Interviewer: The surface this nanobody covers is a patch of strands and loops on an MmcQ-like protein from Bacteroidota, mixing hydrophobic and charged side chains.

The target sequence is MYIERLREYCLSLPHVLESFPFDETTLVFKVGGKIFALIGLEHSPGYICLKCDPDEAIRLREHYSAVEAAYHMNKTHWNGITLGRDMPLEEVKRWVKHSYDLVYSRLSKQARQALIDNTTTQ

The starting nanobody is EVQLVESGGGLVQPGGSLTLSCAASGFTVSDTPNAWYRQAPGKKRELVAGVRPDGRTNYMDSVKGRFTISRDNAKNSVYLQMNSLRAEDTAVYYCAALVSGEDIEIYWGQGTLVTVSS

Co-folded model of the target and the binder:
């Protein structure tokens, strides 16, 4: 339930592509060839890794039991969020958008122009 | 600088064996998901085998029982042991890793050719 809604939200963002690049249970979302969200489908009740402003990432970890430094990821820039705990789904979506925006803002001019031209090379 | 360099490809007879190696630099292989992909002429690149940081592995159905993915953390390397090779295993094999810096990216090696032919 939560995972299906989050998947739909990720795909609703501009130019998003999904894939399973390493196994059948890690769902990856990209914009401009860069990852902004990963969902671990085998986690119960669900687990999503998102890029976050470093100061906000620390604040979220202190405020929510659901939020931790992302497992095996850059701990400064990436949070892991356990779904179905103390962060409501609508707030998780806001942090998805935050991650998307951070990743989009770091795309090269060439990558952004390719998206504007509506050219996809996945 | 992240780099992946494959080696070990070559010409081998049906039923033979090869070991592919992927030497990694710029990151630690045990911290990341790693995979072997292959691409045969005229086909899409396909996931052959993966290994997670926790050591769990996965394989495509057609290679299960014949191929084994492994790591040597001391050498910072990933391997693909290929046994009982068949003509349909002929492809360019690529090493891939999901590496997290400020951005998370999938890095690819340049590929190593495996030809299975009598």
């Amino acid at each position: 339930m939560y995972i299906e809604r989050l998947r739909e939200y990720c795909l609703s963002l501009p130019h998003v592509l999904e894939s399973f690049p390493f196994d059948e249970t890690t769902l990856v979302f990209k914009v401009g060839g860069k990852i902004f969200a990963l969902i671990g489908l085998e986690h119960s009740p669900g687990y999503i890794c998102l890029k976050c402003d470093p100061d906000e990432a620390i604040r979220l970890r202190e405020h929510y039991s659901a939020v931790e430094a992302a497992y095996h990821m850059n701990k400064t820039h990436w949070n892991g969020i356990t779904l179905g705990r103390d962060m409501p789904l609508e707030e998780v979506k806001r942090w998805v958008k935050h991650s998307y925006d951070l990743v989009y803002s770091r795309l090269s001019k060439q990558a952004r122009q390719a998206l504007i031209d509506n050219t996809t090379t996945q | 600088e992240v780099q992946l360099v494959e080696s070990g490809g070559g010409l081998v007879q049906p039923g033979g064996s090869l070991t592919l190696s992927c030497a990694a630099s710029g990151f630690t292989v045990s911290d990341t998901p790693n995979a072997w992909y292959r691409q045969a002429p005229g086909k899409k690149r396909e996931l052959v085998a993966g290994v997670r940081p926790d050591g769990r592995t996965n394989y495509m159905d057609s290679v299960k029982g014949r191929f084994t993915i492994s790591r040597d953390n001391a050498k910072n390397s990933v391997y693909l042991q290929m046994n009982s090779l068949r003509a349909e295993d002929t492809a360019v094999y690529y090493c891939a890793a999901l590496v997290s810096g400020e951005d998370i990216e999938i890095y690819w090696g340049q590929g190593t050719l495996v030809t299975v032919s009598s």

How do they meet?

Designer: Every structure and outcome here is computed, and none is measured. Numbering is sequential along each chain, not by an antibody scheme. Several binder residues surround target Phe22, while CDR3 covers target Ile35, Met73 and Trp78 and pairs with nearby positive charges. Each round starts from the best design so far, the template.

Interviewer: First come R56K and G101R. Binder Arg56 forms a salt bridge with target Glu42, and Gly101 grazes target Asn74 and Trp78. Is predicted binding lower or higher afterward?

Designer: Higher, so both changes enter the template. Lys56 keeps the bridge, and Arg101 still only grazes its neighbours. Binder Leu98 and Ser100 gain packing against target Met73 and Asn74, which may help, but neither change can be credited alone.

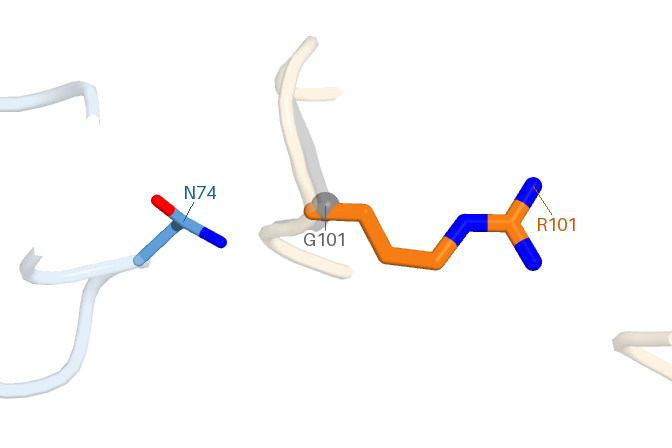
G101R beside target Asn74, with the old residue gray, the new orange and the target blue. Dashes in these pictures mark polar contacts in a single prediction; the text counts only contacts that most of the models share.

Interviewer: Next are P33I and E102W. Binder Pro33 rests on target Phe22; Glu102 bridges to target Lys51 and Arg106, touches His77 and hydrogen-bonds through its backbone to Trp78. Is this a stronger predicted binder than the template?

Designer: No, far weaker, with no reliable placement. Losing the acid may matter, though the two changes cannot be separated.

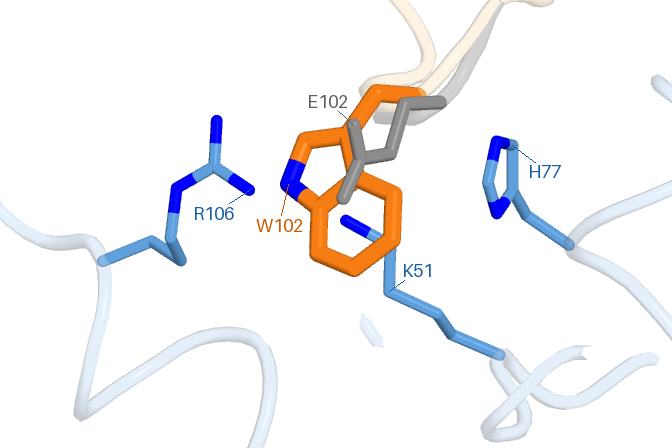
E102W with target Lys51, His77 and Arg106.

Interviewer: How would E102G alone, at that same binder position, change engagement?

Designer: It greatly weakens modelled engagement. Glycine keeps the backbone bond to target Trp78 but loses both salt bridges and the packing, suggesting that the side chain itself matters.

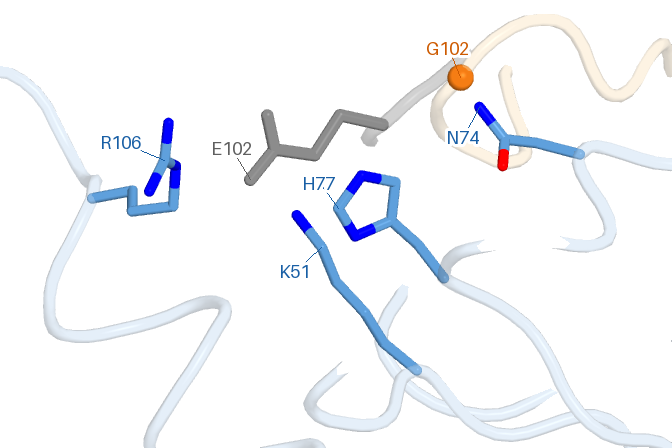
E102G with target Lys51, Asn74, His77 and Arg106.

Interviewer: Now S100I with D103Y. Binder Ser100 touches target Met73 and Asn74, hydrogen-bonding to the latter's backbone; Asp103 pairs with target Lys51 and Arg106. Which direction does binding move?

Designer: Downward, in the prediction. The binder shifts, with Ile100 against target Tyr71, Met73, Lys75 and Trp78, and Tyr103 against target Lys34. The new packing apparently cannot repay the lost polar contacts.

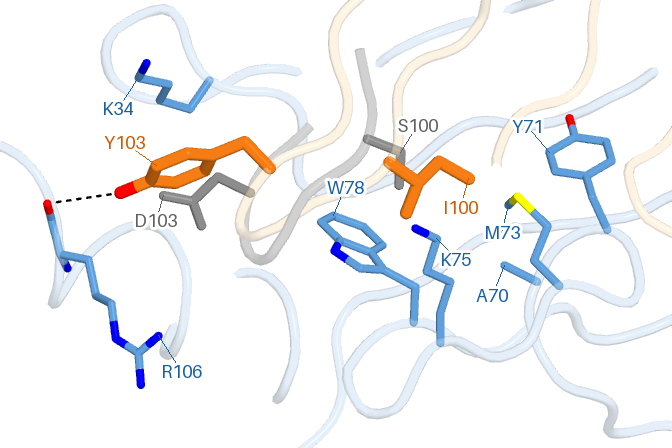
S100I and D103Y with target Lys34, Tyr71, Met73, Lys75, Trp78 and Arg106.

Interviewer: Binder Ile104 sits against target Ile35, Met73 and Trp78. I104R: keep or toss?

Designer: Toss; predicted binding is much worse, and no dependable arrangement emerges. This hydrophobic patch probably accommodates a long, charged side chain poorly.

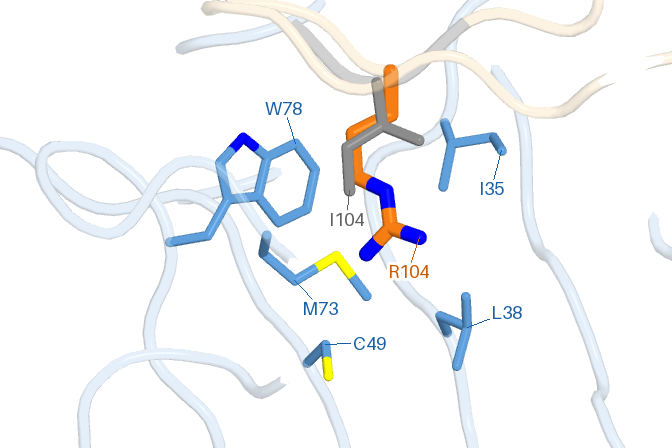
I104R with target Ile35, Leu38, Cys49, Met73 and Trp78.

Interviewer: Binder Pro53 touches target His72, and Ile106 touches target Pro21 and Phe22. With P53S and I106V, does the binder become less sticky?

Designer: Yes, it is predicted to be less sticky. Ser53 still meets target His72, but Val106 reaches only Phe22. Reduced packing or a more flexible CDR2 could be responsible.

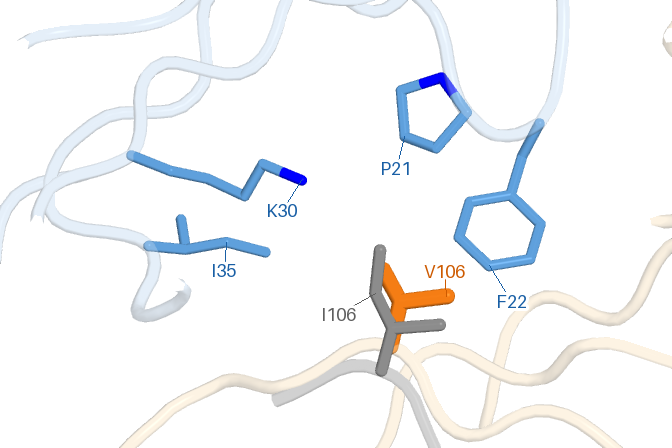
I106V with target Pro21, Phe22, Lys30 and Ile35.

Interviewer: Binder Ala96 contacts target Phe22, while Arg101 skims target Asn74 and Trp78. Is binding lower or higher after A96Y and R101T?

Designer: Far lower, as computed. There is no trustworthy structure to inspect, so crowding by the tyrosine is only a guess.

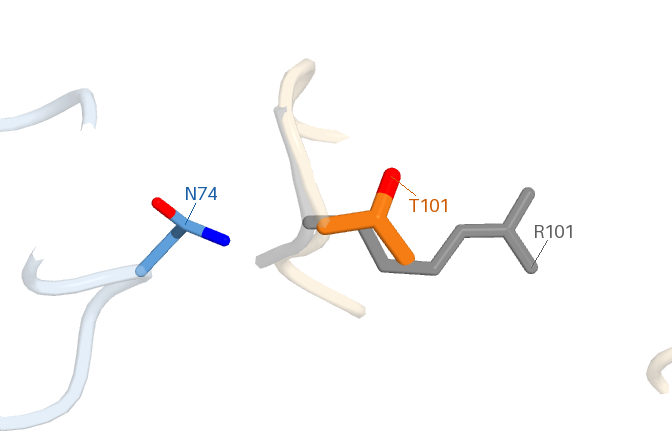
R101T beside target Asn74.

Interviewer: Binder Glu105 lies against target Lys34 in a salt bridge. Is the E105D variant stronger than the template?

Designer: No, the predictions are about equivalent, and Glu105 stays. Aspartate keeps the bridge, and binder Asp103 also pairs with that lysine, so either acid seems to serve.

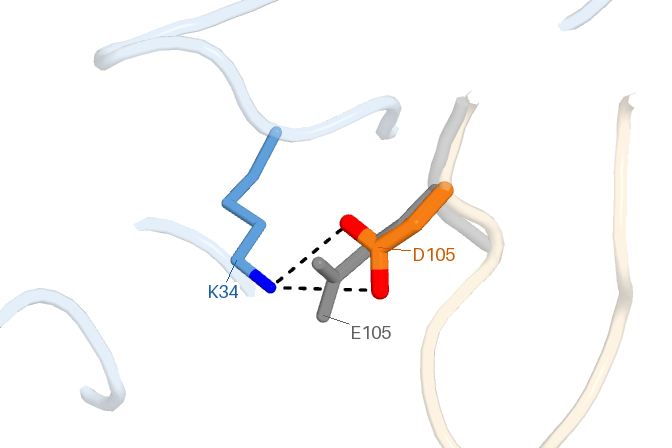
E105D beside target Lys34.

Interviewer: In CDR2, Arg52 pairs with target Glu42. How would R52Y change engagement?

Designer: It sharply weakens predicted engagement. Tyrosine hydrogen-bonds to target Asp23 and touches His72, but the salt bridge is gone. This acidic part of the target probably prefers a positive partner.

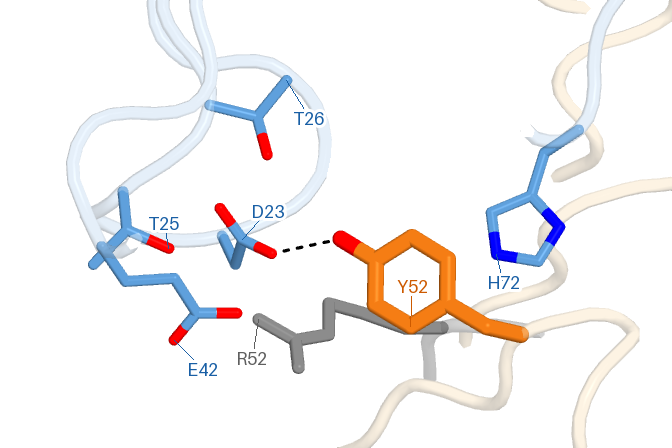
R52Y with target Asp23, Thr25, Thr26, Glu42 and His72.

Interviewer: I104L changes the binder residue facing target Ile35, Met73 and Trp78. Which way does binding go?

Designer: Upward, by prediction, and Leu104 joins the template. It touches the same three residues. Its different branching may fit better, though the contacts alone do not explain the gain.

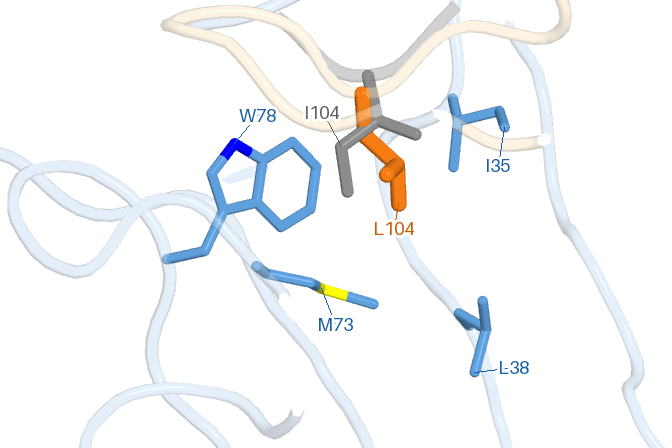
I104L with target Ile35, Leu38, Met73 and Trp78.

Interviewer: In CDR1, the backbone of Asp31 hydrogen-bonds to target His72. D31E: keep or toss?

Designer: Either, since expected binding is about the same; the template retains Asp31. Glu31 only brushes the histidine, suggesting that the bond contributes little.

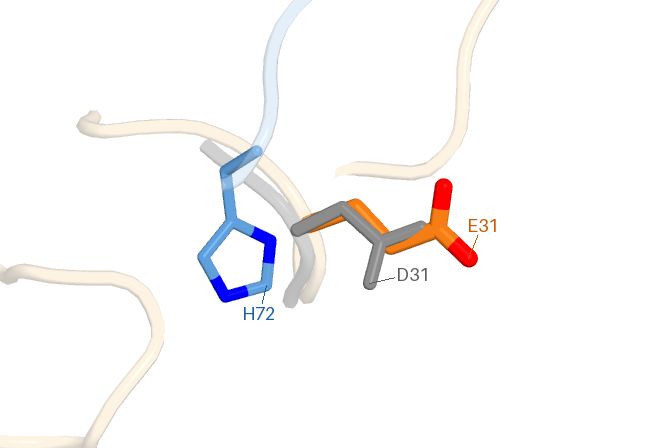
D31E beside target His72.

Interviewer: Binder Ala96 meets target Phe22, and Ser100 meets target Met73 and Asn74. Do A96M and S100H make the binder less sticky?

Designer: Yes, less sticky in the prediction. Met96 touches target Pro21 and Phe22, and His100 hydrogen-bonds to target Trp78. Meanwhile binder Glu102 loses its own bond to Trp78 and its packing against target His77 and Arg106, which may be the cost.

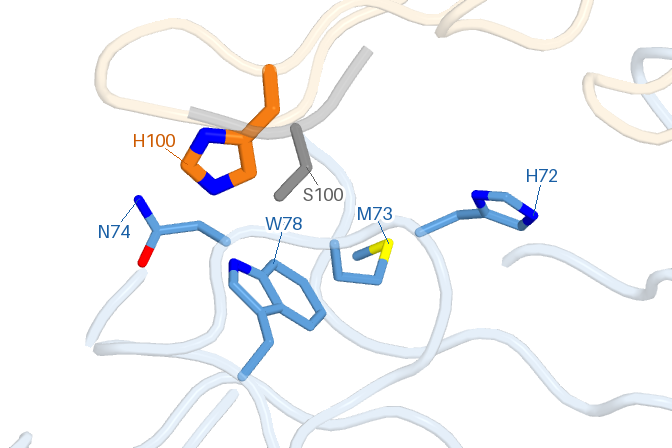
S100H with target His72, Met73, Asn74 and Trp78.

Interviewer: Binder Ala35 touches target Phe22, and Arg52 bridges to target Glu42. Is binding lower or higher after A35I and R52H?

Designer: Predicted binding is much lower. The new isoleucine still meets target Phe22, but His52 scarcely reaches target Asp23 and makes no bridge. Lost charge would fit the R52Y result, although the isoleucine may contribute.

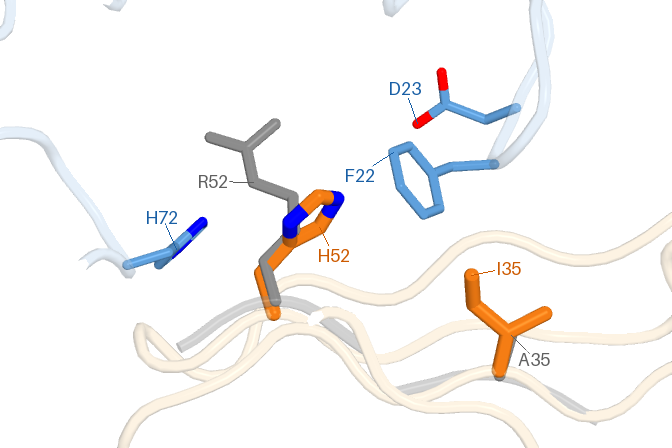
R52H and A35I with target Phe22, Asp23 and His72, the old binder overlaid on the new pose.

Interviewer: E105Y replaces the binder glutamate paired with target Lys34. Is this variant stronger than the template?

Designer: No, it is modelled as weaker. Tyr105 merely grazes target Gly33. Binder Asp103 picks up a bridge to the lysine, but apparently cannot substitute for an acid at 105.

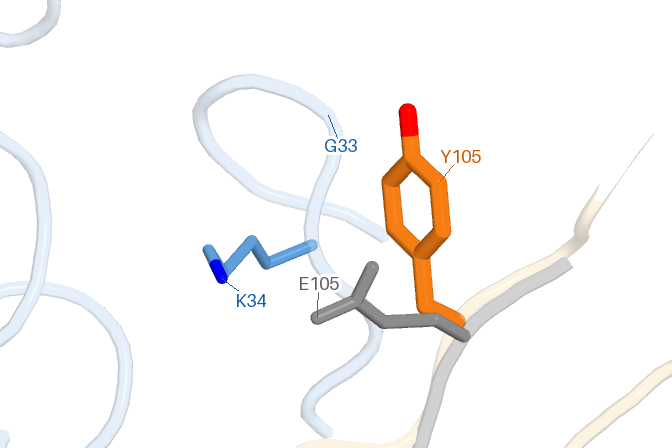
E105Y with target Gly33 and Lys34.

Interviewer: How would D31T, where the binder's backbone bonds to target His72, change engagement?

Designer: It leaves computed engagement essentially unchanged, and Asp31 stays. Thr31 hardly contacts the histidine, again suggesting a tolerant position.

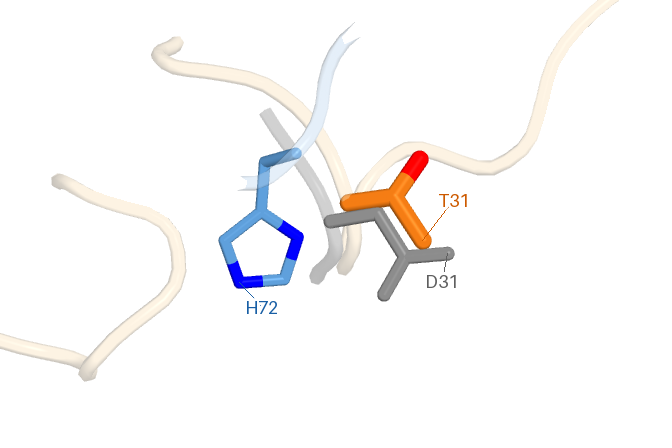
D31T beside target His72.

Interviewer: Now P33F with E105D. Binder Pro33 rests on target Phe22, and Glu105 pairs with target Lys34. In which direction does binding move?

Designer: Upward, as predicted, and both enter the template. Phe33 contacts target Phe22 and also Thr26, while binder Asp105 and Asp103 both bridge to target Lys34. Since E105D alone is neutral on an earlier template, the added aromatic packing is the likelier cause.

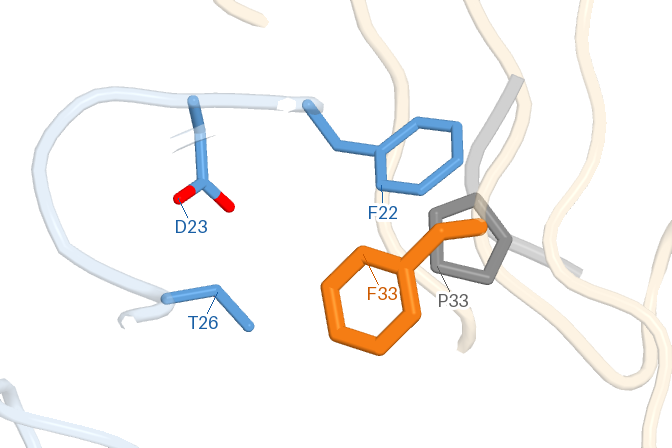
P33F with target Phe22, Asp23 and Thr26.

Interviewer: Binder Glu102 now pairs with target Arg106 and contacts His77 and Trp78; Leu104 covers target Ile35, Met73 and Trp78. E102K with L104V: keep or toss?

Designer: Toss; predicted binding worsens. Lys102 keeps the packing and backbone bond but puts positive charge beside target Arg106, and Val104 no longer reaches target Ile35. Either could hurt.

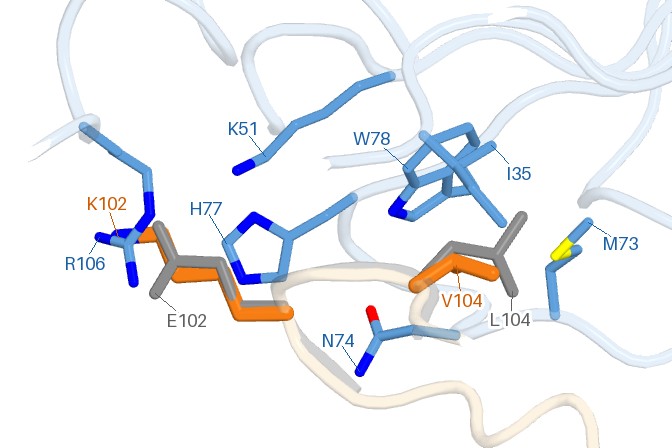
E102K and L104V with target Ile35, Lys51, Met73, His77, Trp78 and Arg106.

Interviewer: Which design is best overall?

Designer: The one carrying P33F, R56K, G101R, I104L and E105D. It is predicted to bind far better than the start, with a confidently modelled interface.

Its sequence is EVQLVESGGGLVQPGGSLTLSCAASGFTVSDTFNAWYRQAPGKKRELVAGVRPDGKTNYMDSVKGRFTISRDNAKNSVYLQMNSLRAEDTAVYYCAALVSREDLDIYWGQGTLVTVSS

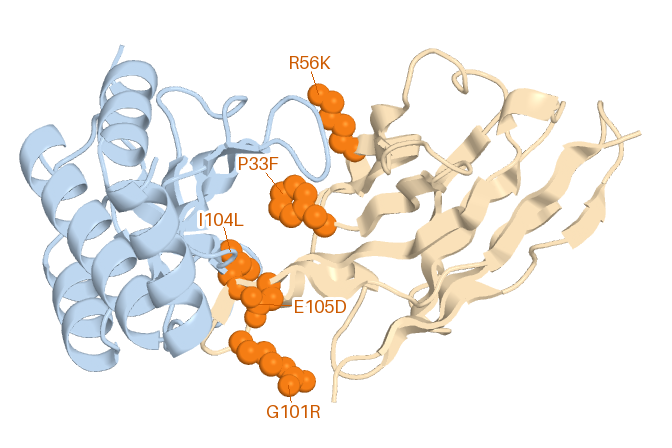
The final complex, with the target pale blue, the binder pale orange and changed side chains as orange spheres.

Interviewer: What does this target want from a binder?

Designer: The predictions favor well-fitted hydrophobic contacts bordered by complementary charges. On the binder, that means phenylalanine at 33 against target Phe22 and Thr26, and leucine at 104 against target Ile35, Met73 and Trp78. They favor arginine at 52 facing target Glu42, and acids at 102, 103 and 105 facing target Lys34, Lys51 and Arg106. Either acid serves at 105, and position 31 appears tolerant.

They disfavor removing those charges or placing arginine at 104. Larger residues at binder positions 35, 96 and 100, or replacing binder Pro53 and Ile106, also look risky, though that evidence, like the evidence for Asp103, comes only from paired changes.